# Mutations in a minibinder against a Synechococcales chemotaxis protein

The target was a chemotaxis protein from Synechococcales, or possibly one domain of it.

Target sequence: MAPASVSFRITRNAEDLAETIHALSQRLVTLEQRLAAVELQASRQAQPEPEELASLDNVERLLQDCRHLLEIDVAPAEPAPVDALGHGGYSAAA

Starting binder sequence: SIKEAGIAISKFVLAQAKYLKRRATRFLKRLTRLLKKAEKAGNDDDADDAASIINEIIGVIGILDDLIDEIEDLIQKDIDELNASN

Modelled complex:
């Protein structure tokens, strides 16, 4: 008369819960895969647009032109060619 | 006994549910950071994608919360029945 139903109920409940946990695990993996795809897309969109690259390049070009003009004002001074001139022109002072 | 084996199985299932909740909670934290970054960048598409996934994972966490409570109640009920039979 003590029904086997109590032991069966306990086993049946554990099986039902395990199936639910398994289904939730599968759903979580799917959501994690979707997040990974969104994260990859976001990192690719962090790259500058071509128009932004052109604007930054234009600013750099202006800065380089300013430096070039300053160097032209100083260019008659003999900076780098001194090595070529000194080695070709006279003996080492040693 | 079969009751003792059933209780052990239920405790194992409880541990799995708690593990999944911890994993889902870490996942939610990643999603929240992604949403904030997308909003700062003005990227509406990434923000919408992150918000959609957030809604689904909140649902999963809610189911896990309810399931954990149910399993804990089941374990206590089974322990009480075992003690009453002694």
């Amino acid at each position: 008369m003590a029904p086997a139903s109590v032991s069966f109920r306990i086993t049946r409940n554990a099986e039902d819960l395990a199936e639910t946990i398994h289904a939730l695990s599968q759903r979580l993996v799917t959501l994690e895969q979707r997040l990974a795809a969104v994260e990859l897309q976001a990192s690719r969109q962090a790259q500058p647009e071509p128009e932004e690259l052109a604007s930054l390049d234009n600013v750099e070009r202006l800065l380089q032109d300013c430096r070039h003009l300053l160097e032209i004002d100083v260019a008659p001074a003999e900076p780098a060619p001194v090595d070529a001139l000194g080695h070709g022109g006279y003996s080492a002072a040693a | 006994s079969i009751k003792e084996a059933g209780i052990a199985i239920s405790k194992f299932v409880l541990a799995q549910a708690k593990y999944l909740k911890r994993r889902a909670t870490r996942f939610l934290k990643r999603l929240t950071r992604l949403l904030k970054k997308a909003e700062k960048a003005g990227n509406d598409d990434d923000a919408d994608d992150a918000a959609s996934i957030i809604n689904e994972i909140i649902g999963v966490i809610g189911i896990l919360d309810d399931l954990i409570d149910e399993i804990e109640d089941l374990i206590q009920k089974d322990i009480d029945e075992l003690n009453a039979s002694n």

All structures and outcomes described here were predicted by computer rather than measured.

## Design 1: Isoleucine in place of Asp46

With isoleucine in place of Asp46, in the binder's second helix, binding was expected to be stronger than at the start. The starting design had no reliable placement on the target, whereas Ile46 rested against the target's Val38, Gln41 and Ala42. This largely nonpolar patch probably suited a hydrocarbon side chain better than a carboxylate, which is costly to strip of water. The design became the current lead.

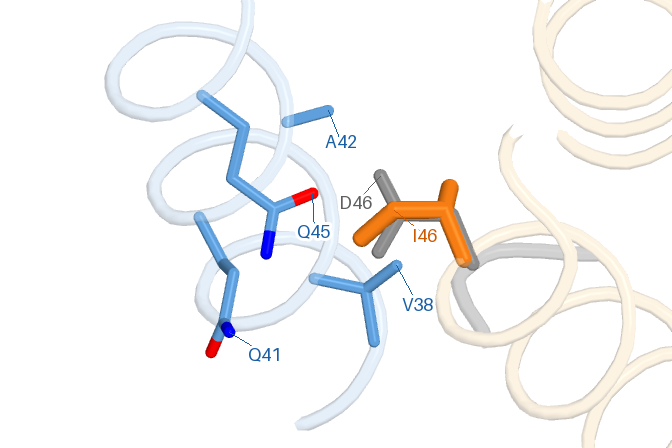
Binder position 46, with the old aspartate in gray, the new isoleucine in orange, and target Val38, Gln41, Ala42 and Gln45 in blue. The close-ups each come from a single predicted structure, whose polar contacts are dashed; the description keeps to bonds found in a majority of the models.

## Design 2: Valine in place of Ile63

The predicted effect of valine in place of Ile63 was neutral. Both side chains reached from the second helix to target Leu24, suggesting that isoleucine's extra carbon mattered little. Binder Lys3 lost contact with target Ile10, and the mutation was not kept.

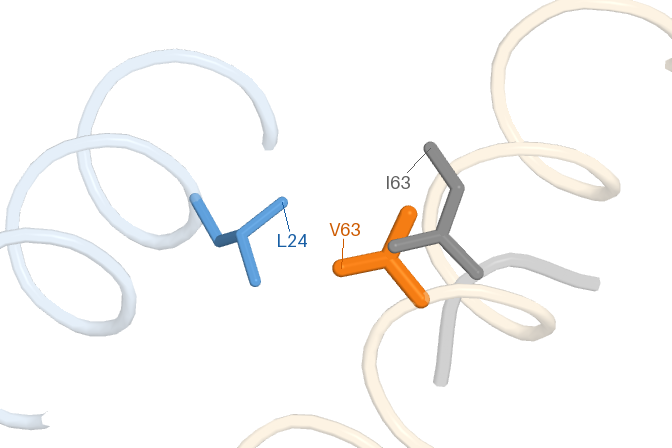
Valine in place of Ile63, beside target Leu24.

## Design 3: Glutamate in place of Ser52

Glutamate in place of Ser52 brought no real departure from the current lead in computed affinity. On the second helix, serine had only grazed target Arg34, while glutamate formed a salt bridge with it. Exposed ion pairs often yield little, and any gain may have been offset as binder Lys3 and Leu67 parted from target Ile10 and Ile21, respectively. Ser52 stayed.

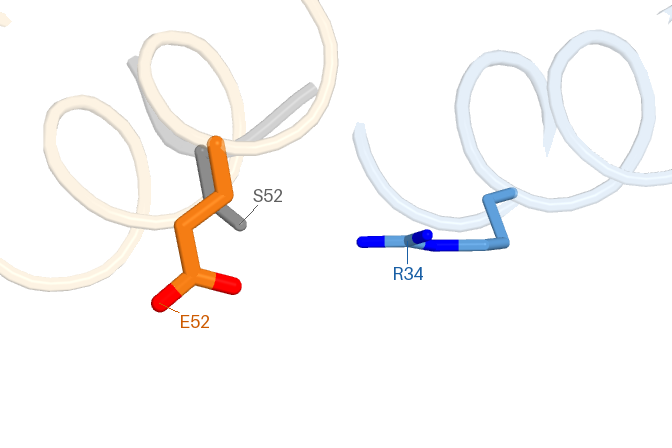
Glutamate in place of Ser52, beside target Arg34.

## Design 4: Isoleucine in place of Arg30, tryptophan in place of Asp49

Isoleucine in place of Arg30, with tryptophan in place of Asp49, sharply reduced predicted binding. Arg30, on the first helix, had lain against target Leu35 and formed a salt bridge with Glu39, while Asp49, on the second, had touched target Val38. The variant could not be placed reliably and was discarded. The lost charge pair, the bulky tryptophan or both could have been responsible.

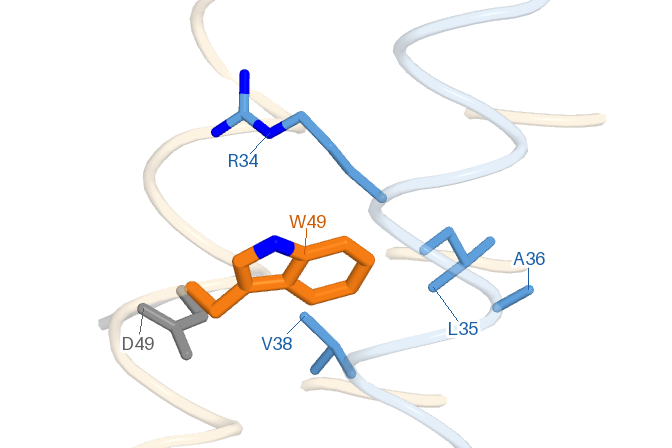
Tryptophan in place of Asp49, overlaid on the earlier pose, with target Arg34, Leu35, Ala36 and Val38.

## Design 5: Arginine in place of Lys3

Carrying arginine in place of Lys3, the modelled complex appeared about as stable as the current lead's. Lysine, early in the first helix, had touched target Ile10, whereas arginine lay near the similarly charged target Arg9. Binder Phe27 also lost target Leu28. These changes carried no evident cost, and the lead stood.

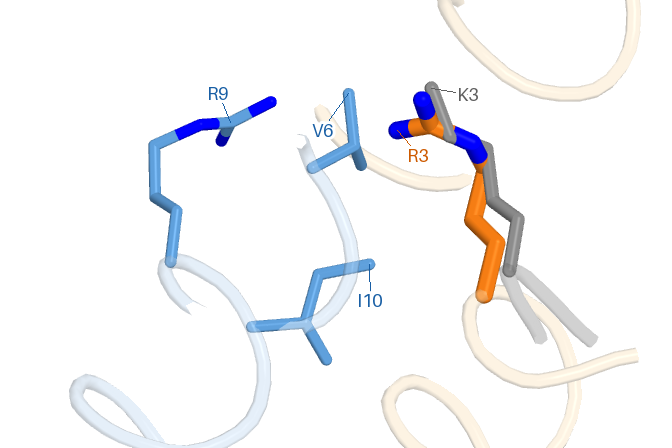
Arginine in place of Lys3, with target Val6, Arg9 and Ile10.

## Design 6: Alanine in place of Leu34

With alanine in place of Leu34, the target was predicted to be engaged far worse than by the current lead. This first-helix leucine had only brushed target Leu35, Val38 and Glu39, yet without it no dependable binding arrangement emerged. Such light contacts did not explain so large a loss. Leu34 was retained.

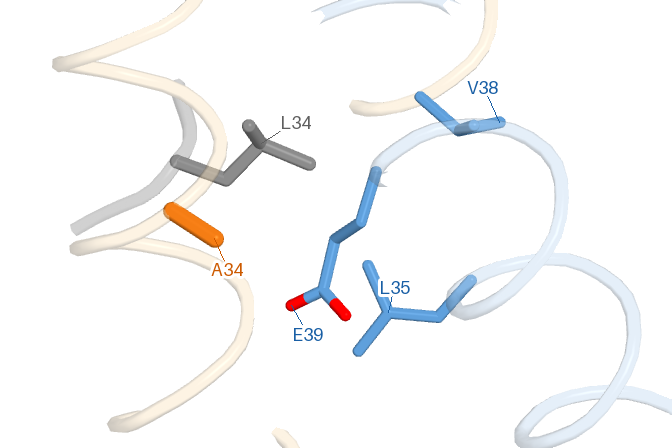
Alanine in place of Leu34, overlaid on the earlier pose, with target Leu35, Val38 and Glu39.

## Design 7: Lysine in place of Ile63

For lysine in place of Ile63, expected binding was on par with the current lead's. Lysine preserved the contact with target Leu24, presumably through the hydrocarbon part of its side chain, while binder Phe27 lost target Leu28. The mutation was set aside.

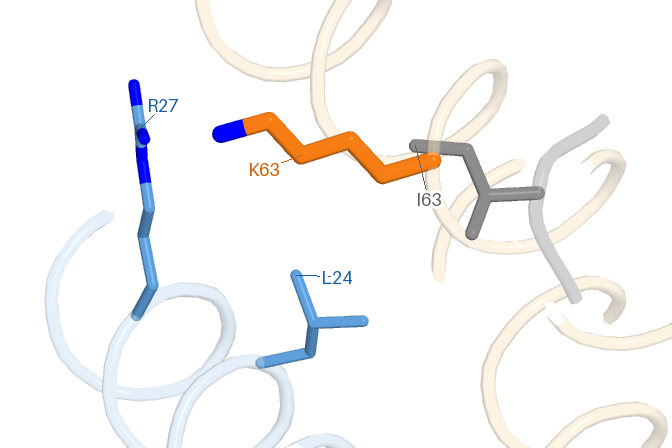
Lysine in place of Ile63, with target Leu24 and Arg27.

## Design 8: Methionine in place of Val13, tryptophan in place of Leu64

The computed effect on binding of methionine in place of Val13 and tryptophan in place of Leu64 was negative. On the first helix, Met13 exchanged valine's contact with target Leu17 for Ala18 and Ile21. On the second, Trp64 kept target Leu24 and added Ile21. Binder Leu74 gained target Asn13, but binder Phe27 and Leu67 lost target Leu28 and Ile21. Two larger side chains may have crowded Ile21, although neither was tested alone. Both were dropped.

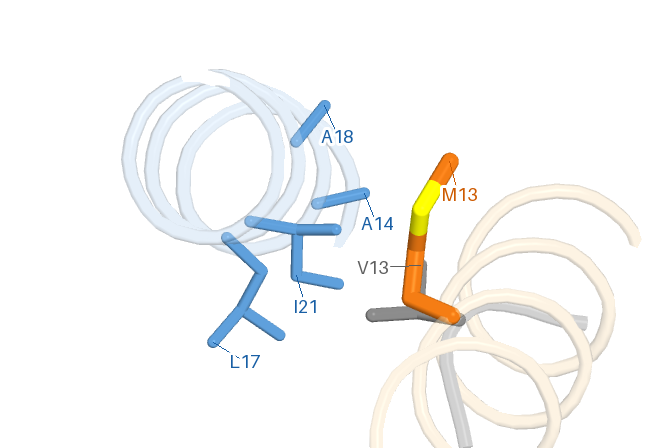
Methionine in place of Val13, with target Ala14, Leu17, Ala18 and Ile21.

## Design 9: Phenylalanine in place of Ala24

Phenylalanine in place of Ala24 caused a steep decline from the current lead in predicted affinity. The first-helix alanine had sat just within reach of target Leu28, and the variant had no convincing position on the target. There was probably too little room for an aromatic ring, and Ala24 remained.

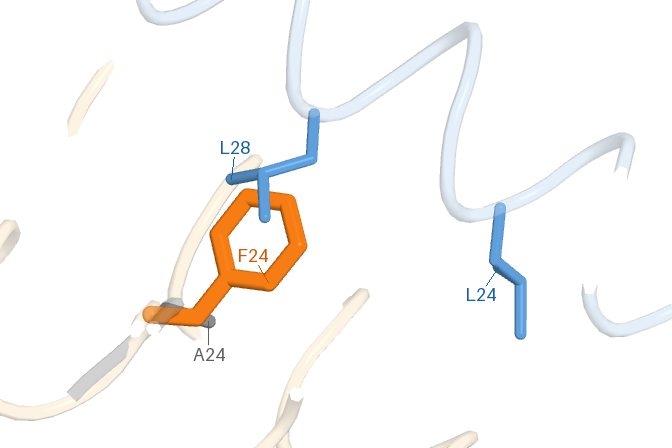
Phenylalanine in place of Ala24, overlaid on the earlier pose, with target Leu24 and Leu28.

## Design 10: Glutamine in place of Val13

Glutamine in place of Val13 greatly boosted predicted binding. It kept valine's contact with target Leu17, added Ile21 and formed a hydrogen bond to the backbone of target Ala14. Methionine had also reached Ile21, so the advantage plausibly lay in offering an amide while still covering Leu17. Although binder Phe27 and Leu67 lost target Leu28 and Ile21, this design became the current lead.

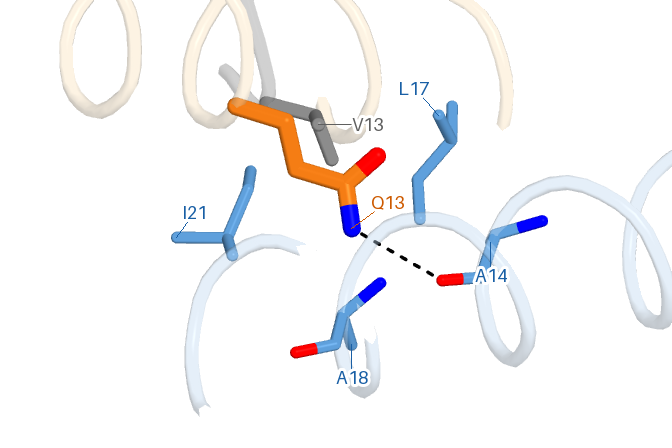
Glutamine in place of Val13, with target Ala14, Leu17, Ala18 and Ile21.

## Design 11: Glutamine in place of Ile46

With glutamine in place of Ile46, the modelled complex appeared less stable than the current lead's. Where isoleucine had nestled against target Val38, Gln41 and Ala42, glutamine merely skimmed Val38 and Ala42. The binder shifted, and its Ile57 met target Leu31. As with the original aspartate, a polar group seemed poorly matched to this patch. Ile46 was kept.

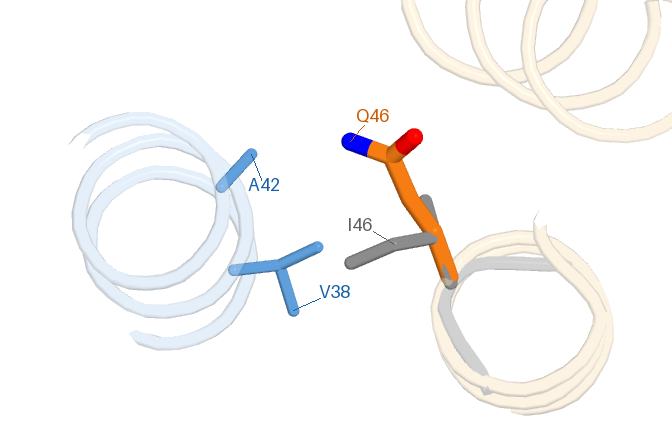
Glutamine in place of Ile46, with the old binder overlaid on the new pose, beside target Val38 and Ala42.

## Design 12: Leucine in place of Phe27, alanine in place of Leu31

With leucine in place of Phe27 and alanine in place of Leu31, the target was predicted to be engaged better than by the current lead. Both mutations lay in the first helix. Leu27 retained target Glu32 and Leu35 and added the target's own Leu31, while Ala31 still touched target Leu35. Binder Leu34 and Ile53 gained packing against target Glu39 and Leu35, respectively. Smaller side chains may have let the helices settle closer, though neither mutation could be credited alone. Both were carried forward.

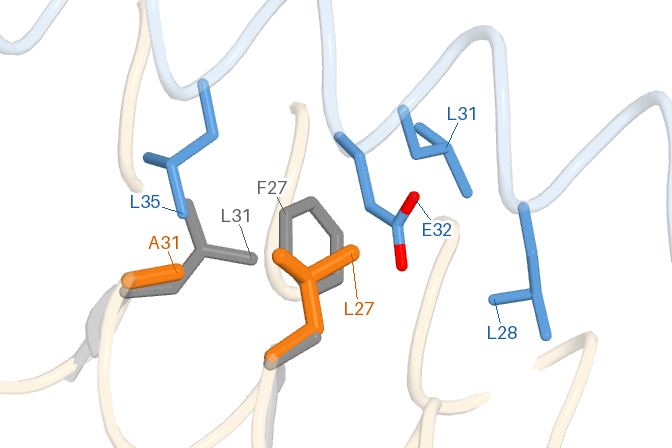
Leucine in place of Phe27 and alanine in place of Leu31, facing target Leu28, Leu31, Glu32 and Leu35.

## Design 13: Leucine in place of Ile2, tyrosine in place of Ser52

For leucine in place of Ile2 with tyrosine in place of Ser52, binding was expected to roughly match the current lead's. Near the binder's amino terminus, Leu2 kept target Ser7 but lost Ile10. Tyr52 leaned on target Arg34 more fully than serine had, but binder Glu56 lost its salt bridge to that arginine. Gains and losses may have cancelled, and neither mutation was adopted.

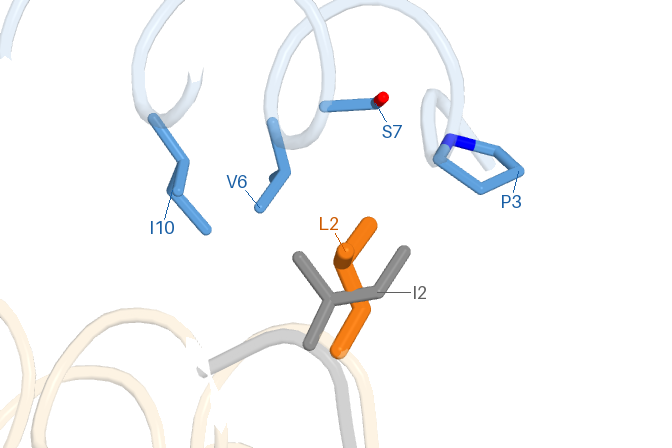
Leucine in place of Ile2, with target Pro3, Val6, Ser7 and Ile10.

## Design 14: Lysine in place of Ile2, aspartate in place of Asn43

Lysine in place of Ile2 and aspartate in place of Asn43 had a neutral effect on computed binding. Isoleucine had touched target Ser7 and Ile10, but lysine found no consistent partner. In the binder's loop, a hydrogen bond from Asn43 to target Gln45 gave way to a faint contact. Binder Glu81 also lost its salt bridge with target Arg9. These interactions at the ends of the interface apparently contributed little. The lead was unchanged.

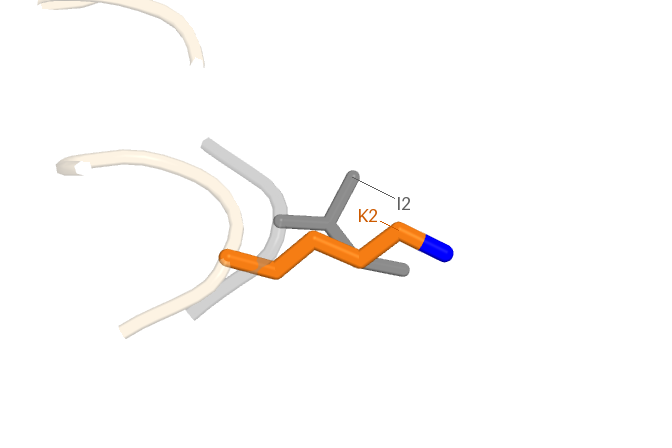
Lysine in place of Ile2, with the old binder overlaid on the new pose and no target residue near enough to draw.

## Design 15: Leucine in place of Lys3, aspartate in place of Ile63

Leucine in place of Lys3, with aspartate in place of Ile63, improved on the current lead's predicted affinity. In that lead, Lys3 had sat near the positive target Arg9, whereas Leu3 packed against target Val6. Asp63 traded contact with target Leu24 for a salt bridge with Arg27. Binder Ile2 gained target Val6, and binder Arg23 met target Leu28 as binder Leu20 and Val60 left it. Better charge matching at either site could have explained the gain. The pair entered the current lead.

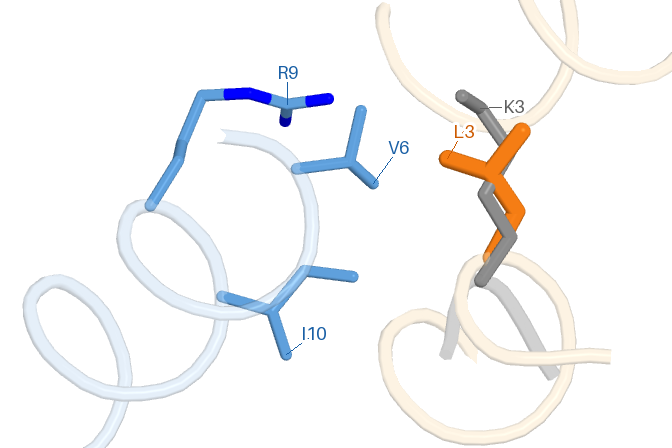
Leucine in place of Lys3, with target Val6, Arg9 and Ile10.

## Design 16: Tyrosine in place of Val60

Tyrosine in place of Val60 left predicted binding essentially as it was. On the second helix, valine had touched target Arg27. Tyrosine added target Leu24, Leu28 and Leu31 and hydrogen-bonded to the Leu24 backbone. Binder Leu20 gained target Leu24, but binder Ala24 and Leu64 lost target Leu28 and Leu24, so the ring may mainly have redistributed packing. Val60 stayed.

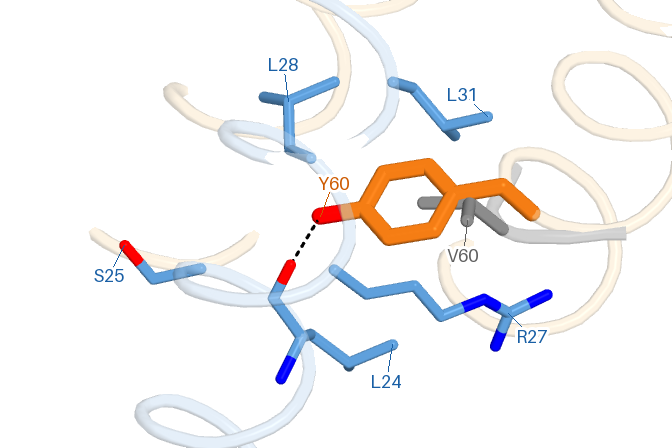
Tyrosine in place of Val60, with target Leu24, Ser25, Arg27, Leu28 and Leu31.

## Design 17: Valine in place of Asp49

Carrying valine in place of Asp49, the modelled complex appeared about as stable as the current lead's. Both residues touched target Val38, and removing the charge brought no new partners. The mutation was not retained.

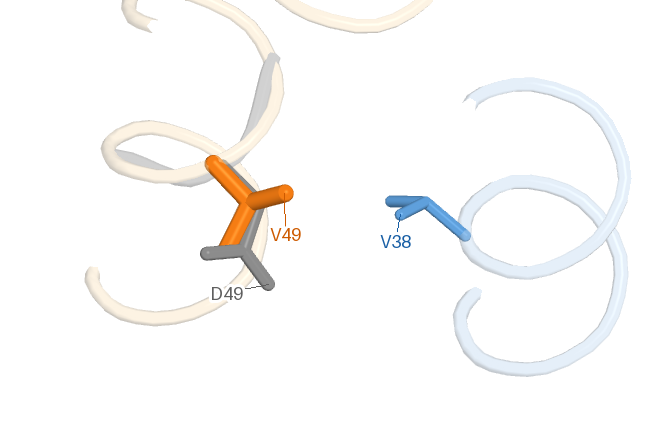
Valine in place of Asp49, with the old binder overlaid on the new pose, beside target Val38.

## The final design and what the target favored

Design 15 was the best overall, with a confidently modelled interface and far better predicted binding than the start. Its mutations introduced Leu3, Gln13, Leu27, Ala31, Ile46 and Asp63.

Final binder sequence: SILEAGIAISKFQLAQAKYLKRRATRLLKRATRLLKKAEKAGNDDIADDAASIINEIIGVIGDLDDLIDEIEDLIQKDIDELNASN

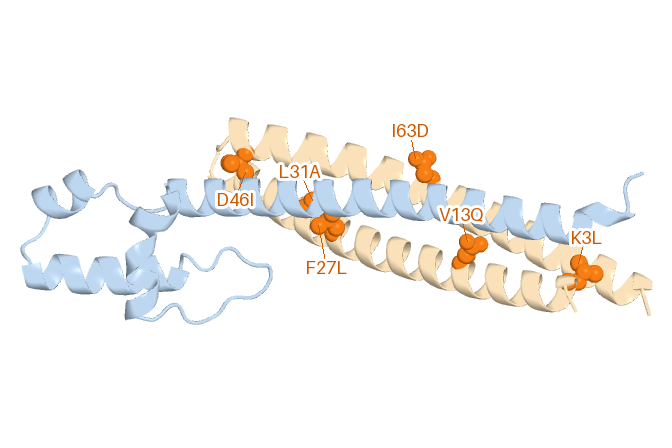
The final complex, with the target pale blue, the binder pale orange and side chains that differ from the start as orange spheres.

The predictions favored two binder helices covering a largely nonpolar stripe along the helical target. The clearest preferences were glutamine at binder position 13, reaching the backbone of target Ala14, and nonpolar isoleucine at 46, against target Val38 and Ala42. Leucine at 27 and alanine at 31 were favored as a pair around target Leu35. So were an uncharged Leu3 near target Val6 and an acidic Asp63 opposite target Arg27.

The predictions also favored keeping binder Ala24 small and retaining Leu34, however light their contacts looked. They argued against polar residues at 46, methionine at 13 combined with tryptophan at 64, and isoleucine at 30 combined with tryptophan at 49. Binder positions 2, 43, 52 and 60 tolerated the mutations tried, and extra contacts at 52 or 60 brought no predicted advantage.